# Nanobody swaps at the surface of a beta helix protein

The target is a right handed beta helix domain-containing protein from unclassified Methylococcaceae, possibly just one domain of it.

Target sequence: MYELTVSGDIEIYGYEIAIDDLKGINVQDSYIGRNLIVESNAVRNINLAYNQVGKNIIVKRNDTIASMWVEGNTAGNRVVCKGNIPVPTNNKANFAPKGVEGQCADLI

Starting nanobody: QLQLVESGGGLVQAGGSLRLSCTASGSGYAMGWFRQGPGKEREFVAVITADGGRTYYVDSVKGRFTISRDNAKNTLYLQMNSLKSEDTAVYYCAAIPPGYPADYYWGKGTRVTVSS

In silico complex, binder last:
């Protein structure tokens, strides 16, 4: 997902590693009017980068092989990362007035 | 450019064992094995995280194949036990870069033939 505008929520649940090509999750340079929720995925990599999210960014119980990047996002409320393997990382700070919390707490 | 060199392929009888190796010119990648059998598309076999802590296998090799790595030597392994004729293929080492999109780095492959 790249340069999207969505008025509501984006929810990405329950992806499993595909046999032919290991699939990744990418949400980048997007505007999301409410929540961005990425939970319970087992994929090659997750990239949540440079998004503007009206409420929360929630990243929970994901398992990646190569990388898990949560970077440069602005949330209206919170960024919450919990139970992910590996712990998410960044090159650019995330911003949320109500807190960047859990595993992502140092990604400010 | 990352270089990947496989070795260890050969001819083996069904029920036998073989160990494949792949030496990488760099470090810090998740790595895996893929294979391409005669007249078939390349398929996923096994993958291991950069730190070696987690592994994943295609169902057809679970319990028979073990992926591992020695990060001091930048070397990836595939221990193949209880080999079957359907395991006959060219086996490719792959390195999986972080980020998106991710283009894999590929080795040239090593041939495994399982005779009945």
């Amino acid at each position: 997902m790249y340069e999207l505008t969505v008025s509501g929520d984006i929810e990405i649940y329950g992806y499993e590693i595909a046999i032919d090509d290991l699939k990744g999750i990418n949400v980048q340079d997007s505007y999301i009017g409410r929540n961005l929720i990425v939970e319970s995925n087992a994929v090659r990599n997750i990239n949540l980068a440079y998004n503007q999210v009206g409420k929360n960014i929630i990243v929970k119980r994901n398992d990646t092989i190569a990388s898990m990047w949560v970077e440069g996002n602005t949330a209206g409320n919170r960024v919450v990362c919990k139970g992910n393997i590996p712990v998410p990382t960044n090159n650019k700070a995330n911003f949320a007035p109500k807190g960047v919390e859990g595993q992502c707490a140092d990604l400010i | 450019q990352l270089q990947l060199v496989e070795s260890g392929g050969g001819l083996v009888q069904a029920g036998g064992s073989l160990r494949l190796s792949c030496t990488a010119s760099g470090s810090g990648y998740a790595m895996g094995w893929f294979r391409q059998g005669p007249g078939k598309e390349r398929e996923f076999v096994a993958v291991i995280t950069a730190d070696g802590g987690r592994t994943y296998y295609v169902d057809s090799v679970k319990g028979r194949f073990t992926i591992s790595r020695d990060n001091a030597k930048n070397t990836l392994y595939l221990q193949m036990n209880s080999l079957k004729s359907e395991d006959t293929a060219v086996y490719y080492c792959a390195a999986i870069p972080p980020g998106y999109p991710a283009d894999y780095y590929w080795g040239k492959g090593t041939r495994v033939t399982v005779s009945s």

Numbering runs sequentially along each chain, without an antibody scheme. The site mixes hydrophobic target residues (Ile17, Leu22, Ile65) with charged loop residues (Arg44, Asp63) and polar strand residues (Asn26, Asn45, Asn47, Ser67). The nanobody surrounds target Ile65 with CDR1, CDR2 and framework side chains, while CDR3 reaches across the strands.

All structures and outcomes here are computed predictions, with no experimental confirmation.

## Round 1: R54K and P101G

Together, R54K and P101G give a predicted loss against the starting baseline. Binder Arg54 forms a salt bridge with target Asp63, hydrogen-bonds to the Thr64 backbone and rests against Ile85, while binder Pro101 has no consistent partner. Lysine keeps the charge without arginine's branched hydrogen-bonding head, and glycine adds flexibility. Either could matter, but the variant cannot be placed reliably.

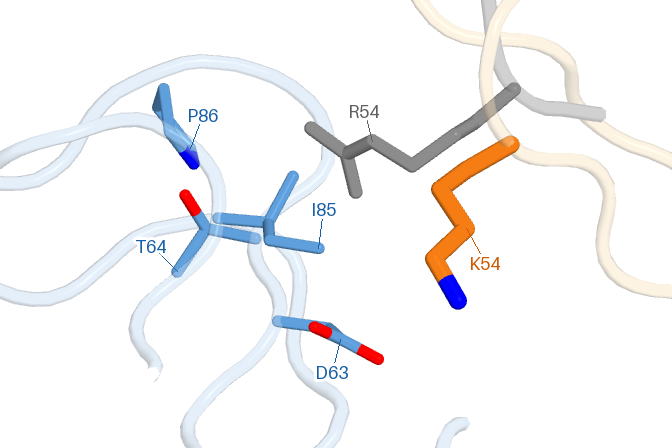
R54K near target Asp63, Thr64, Ile85 and Pro86, with the old side chain gray, the new one orange and target residues blue. Each close-up shows one of several predicted models, with close polar atoms joined by dashes; some don't hold up in repeat predictions, and the text doesn't count them.

## Round 2: T49M

T49M is predicted to impair binding. Binder Thr49, in CDR2, sits against target Ile65. Methionine is more hydrophobic but also longer, so it may crowd this spot, although its modelled position is uncertain.

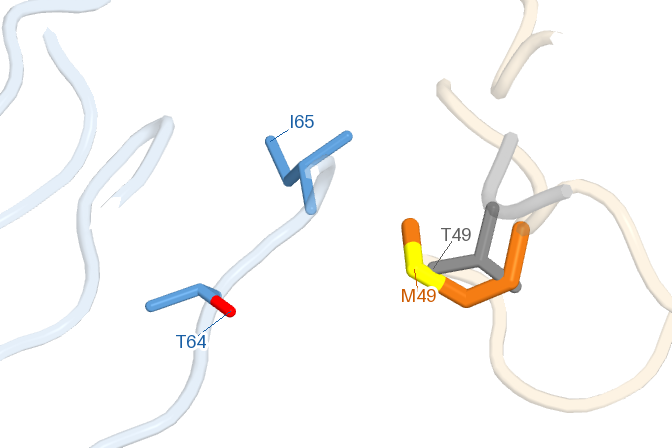
T49M beside target Thr64 and Ile65.

## Round 3: Y56N

With Y56N, the modelled interface deteriorates. Binder Tyr56 lays its ring against target Ile17 and Ile65 and hydrogen-bonds to Asp63. No dependable arrangement emerges for asparagine, which is probably too short and polar to do both jobs.

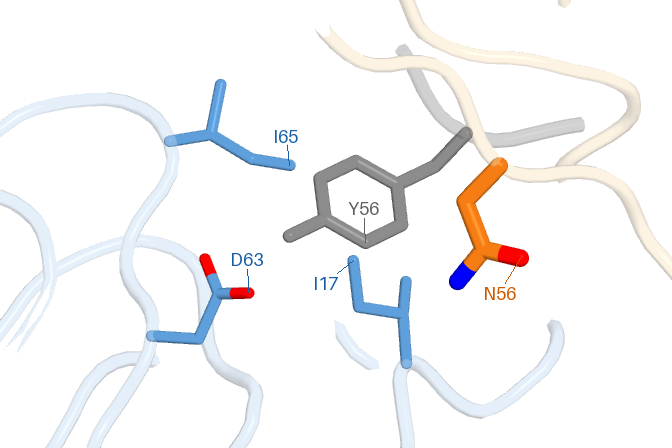
Y56N with target Ile17, Asp63 and Ile65.

## Round 4: Y100P and Y104F

The CDR3 swaps Y100P and Y104F bring a predicted gain and become the baseline. Binder Tyr100 touches target Asn26 and Asn47, whereas proline keeps only Asn47. Binder Phe104 stays against target Arg44 and trades tyrosine's hydrogen bond to the Leu22 backbone for packing against that residue.

Nearby, binder Pro97 gains a backbone hydrogen bond to target Asn45, and binder Pro101 settles against target Gly24 and Asn26. The loop may seat better, but neither swap can be credited alone.

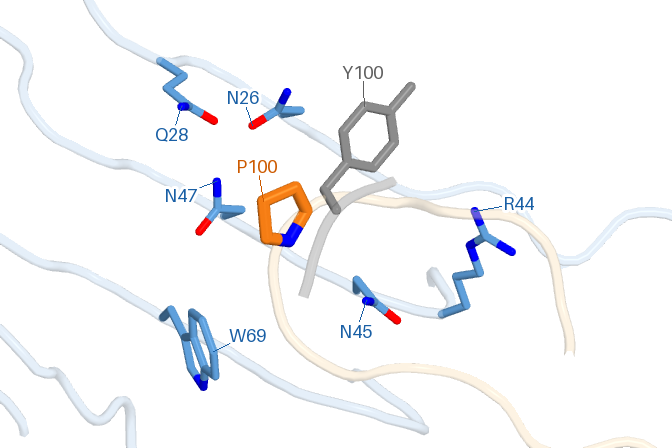
Y100P amid target Asn26, Asn45, Asn47 and Trp69.

## Round 5: R54T and P101T

Pairing R54T with P101T produces a large predicted loss. At binder position 54, threonine cannot form arginine's salt bridge to target Asp63. At 101, it replaces the ring lying against target Gly24 and Asn26. The resulting complex is uncertain, and the two effects cannot be separated.

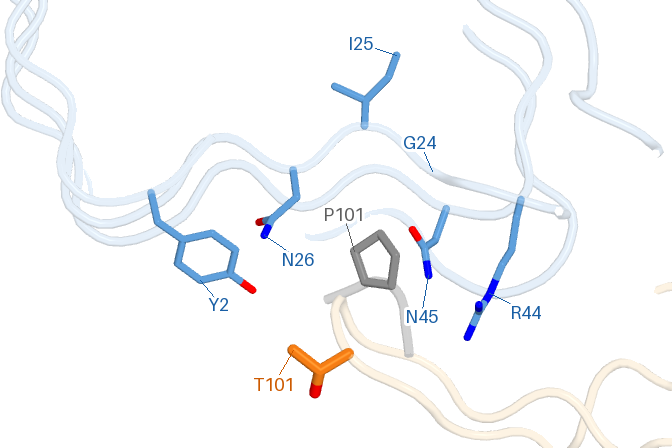
P101T near target Gly24, Asn26, Arg44 and Asn45.

## Round 6: P98S

P98S is predicted to be damaging. Binder Pro98 only grazes target Asn45, Ala66, Ser67 and Trp69, and serine still brushes the last two. Its neighbours change more: binder Ile96 loses target Ala66, Pro97 its bond to target Asn45, and Pro101 its contact with target Gly24. This suggests that proline helps by shaping CDR3.

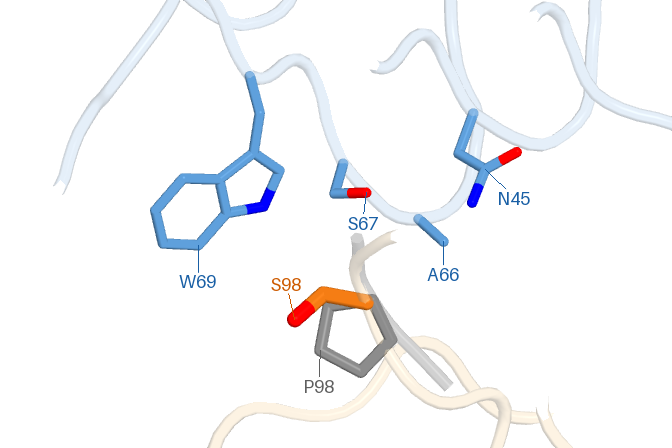
P98S facing target Asn45, Ala66, Ser67 and Trp69.

## Round 7: P98Q and P101W

The modelled interface deteriorates under P98Q plus P101W. Binder Pro98 skims the site and Pro101 meets target Gly24 and Asn26, but their replacements have no trustworthy placement. A looser loop or tryptophan's bulk could be responsible.

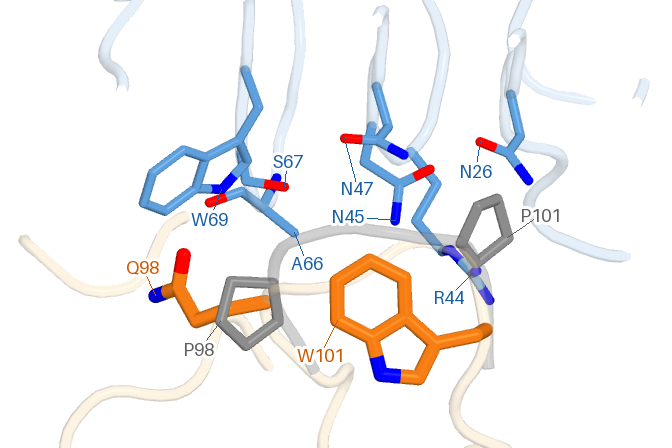
P98Q and P101W with target Asn26, Asn45, Ser67 and Trp69.

## Round 8: F104W

F104W gives a predicted loss. Binder Phe104 fits against target Leu22 and Arg44. Tryptophan is also aromatic, but its larger ring system may not fit there; the model is too unsure of the complex to show this.

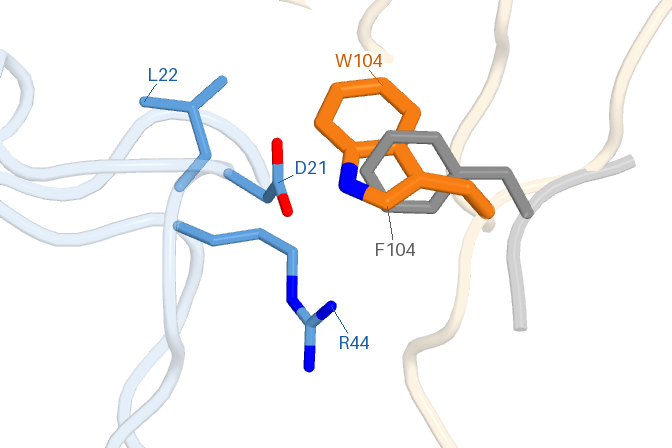
F104W beside target Asp21, Leu22 and Arg44.

## Round 9: R54N

R54N is predicted to impair binding severely. Asparagine lacks the charge and reach with which binder Arg54 engages target Asp63, Thor64 and Ile85, and no convincing docking emerges. Unlike the earlier paired swaps, this one isolates position 54 and points to a real role for arginine in the model.

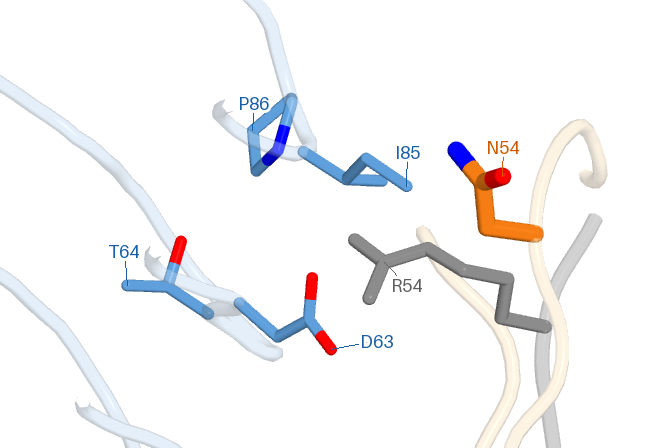
R54N near target Asp63, Thr64, Ile85 and Pro86.

## Round 10: P98Q and A102L

Combining P98Q with A102L is predicted to be damaging. Binder Ala102 makes a backbone hydrogen bond with target Arg44, a close approach that leucine might obstruct. However, the lightly contacting binder Pro98 is also removed and the new geometry is unresolved, so the cause stays open.

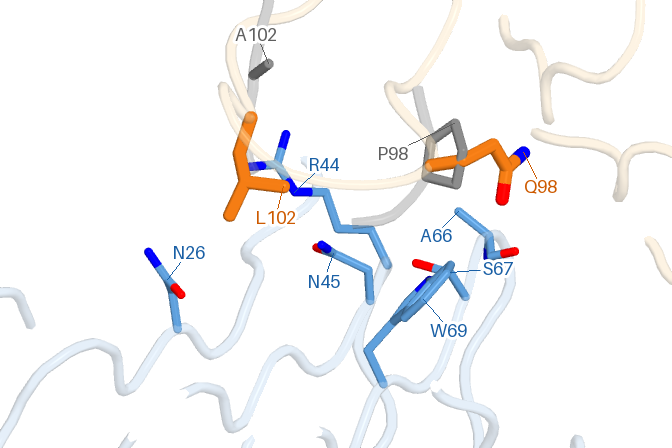
P98Q and A102L with target Arg44, Asn45, Ser67 and Trp69.

## Round 11: A30I

A large predicted loss follows A30I. Binder Ala30, in CDR1, nestles against target Ile65 and Ala66. The variant finds no reliable fit, plausibly because a space suited to a methyl group cannot take a branched side chain.

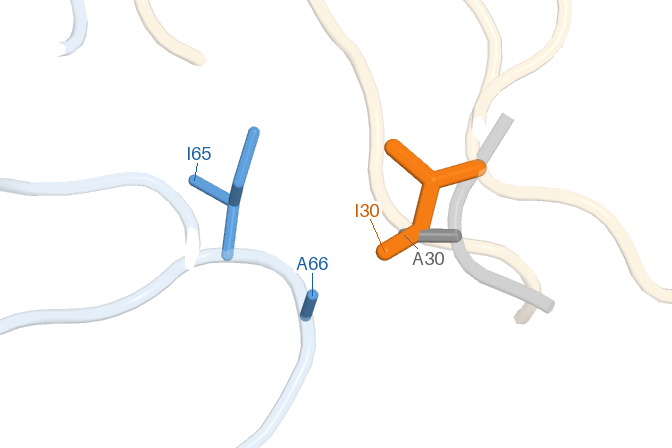
A30I beside target Ile65 and Ala66.

## Round 12: P97D

P97D is predicted to improve binding and joins the baseline. Binder Pro97 has a backbone hydrogen bond to target Asn45, while aspartate makes no lasting target contact.

Elsewhere, binder Phe44 picks up target Ala18 and Asp21, and binder Pro98 gains a backbone bond to target Ser67. Binder Gly99 loses its bonds to target Asn45 and Ser67, and binder Pro101 leaves target Gly24. The loop may be resettling, but this mixed exchange does not clearly explain the gain.

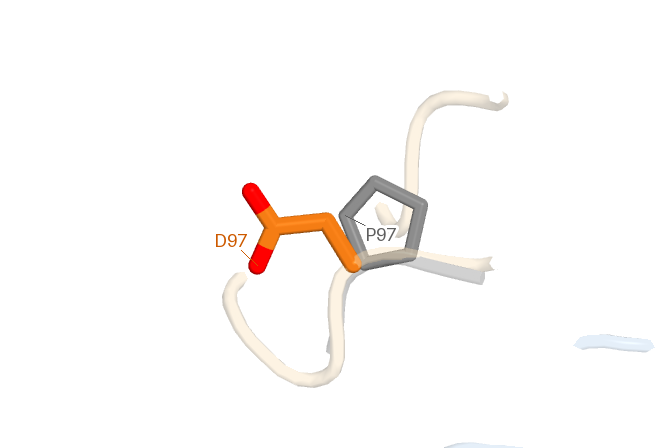
P97D, with no target residue close enough to draw.

## Round 13: I96E and F104V

With I96E and F104V, the modelled interface deteriorates sharply. Binder Ile96 and Phe104 both lean on target Arg44, and on Ala66 and Leu22 respectively. Glutamate could in principle pair with the arginine, but no credible complex supports that. Lost hydrophobic cover at either position is a plausible cause.

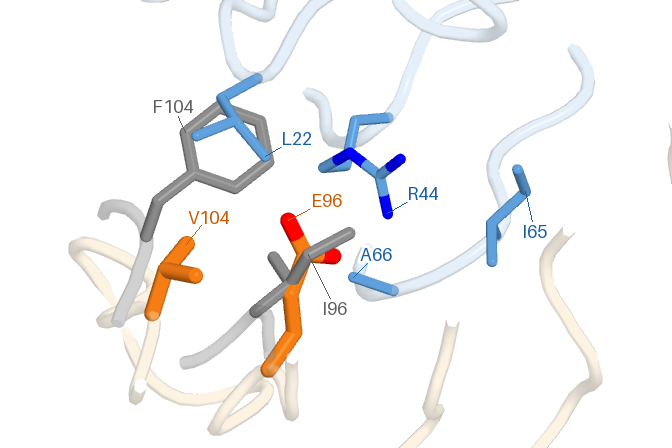
I96E and F104V with target Leu22, Arg44, Ile65 and Ala66.

## Round 14: Y56G

Y56G is predicted to be highly damaging. Glycine offers nothing to replace binder Tyr56 against target Ile17, Ile65 and Asp63, and the nanobody's placement becomes uncertain. As with asparagine, losing the ring and its hydroxyl seems costly.

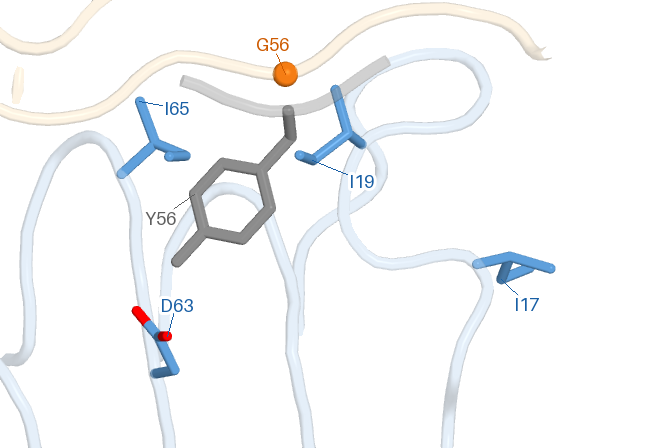
Y56G near target Ile17, Ile19, Asp63 and Ile65.

## Round 15: P101R

P101R is predicted to be advantageous and is carried forward. Binder Pro101 by now only brushes target Asn26, Arg44 and Asn45, and arginine just grazes the last two. The backbone bond to target Ser67 moves from binder Pro98 back to Gly99, and binder Pro100 gains one to target Asn45. The benefit therefore looks indirect, through the loop's backbone.

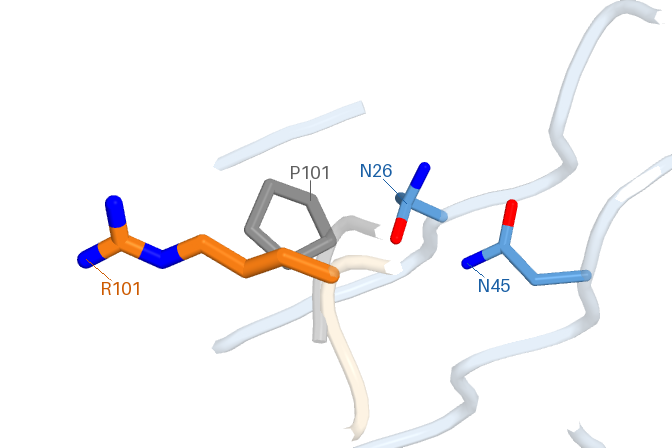
P101R beside target Asn26 and Asn45.

## Round 16: V47K

V47K causes a large predicted loss. Binder Val47, in the framework, touches target Leu22 and Ile65. Lysine retains only Ile65, while binder Phe44 loses target Ile17 and both its packing and backbone bond with Asp21. A long, charged side chain probably disrupts this hydrophobic cluster.

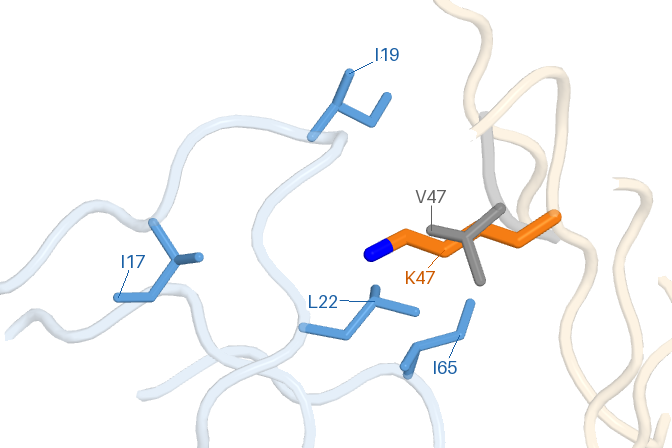
V47K amid target Ile17, Ile19, Leu22 and Ile65.

## What this target wants

The best design carries P97D, Y100P, P101R and Y104F. It shows a large predicted gain over the start, and its interface is modelled with confidence.

Final nanobody: QLQLVESGGGLVQAGGSLRLSCTASGSGYAMGWFRQGPGKEREFVAVITADGGRTYYVDSVKGRFTISRDNAKNTLYLQMNSLKSEDTAVYYCAAIDPGPRADFYWGKGTRVTVSS

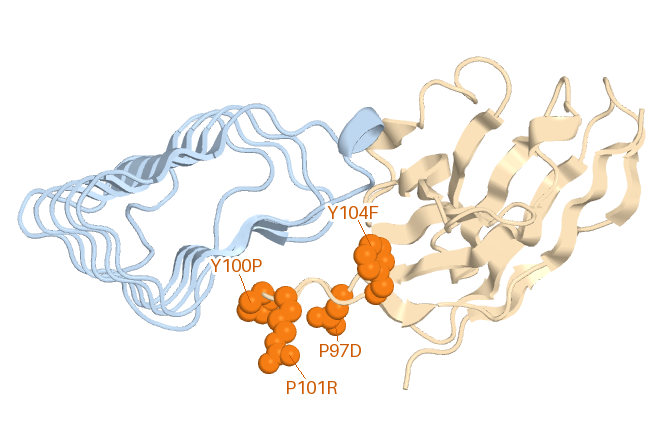
The whole final complex, with the target pale blue, the binder pale orange and side chains differing from the start as orange spheres.

The predictions favor compact binder residues around target Ile65: Ala30, Val47 and Thr49. Beside them, binder Arg54 supplies a long, positive partner for target Asp63, and binder Tyr56 combines an aromatic ring with a hydrogen bond. Target Leu22 is covered by binder Phe34, Phe44 and Phe104, the last sharing target Arg44 with hydrophobic binder Ile96.

Along the strands, the models prefer a CDR3 that presents its backbone: binder Pro98, Gly99, Pro100 and Ala102 hydrogen-bond to target Trp69, Ser67, Asn45 and Arg44, respectively. Charge is accommodated at binder positions 97 and 101, which have little direct contact.

On the binder, the predictions argue against enlarging positions 30 or 49, putting lysine at 47 or tryptophan at 104, and replacing Arg54, Tyr56 or Pro98.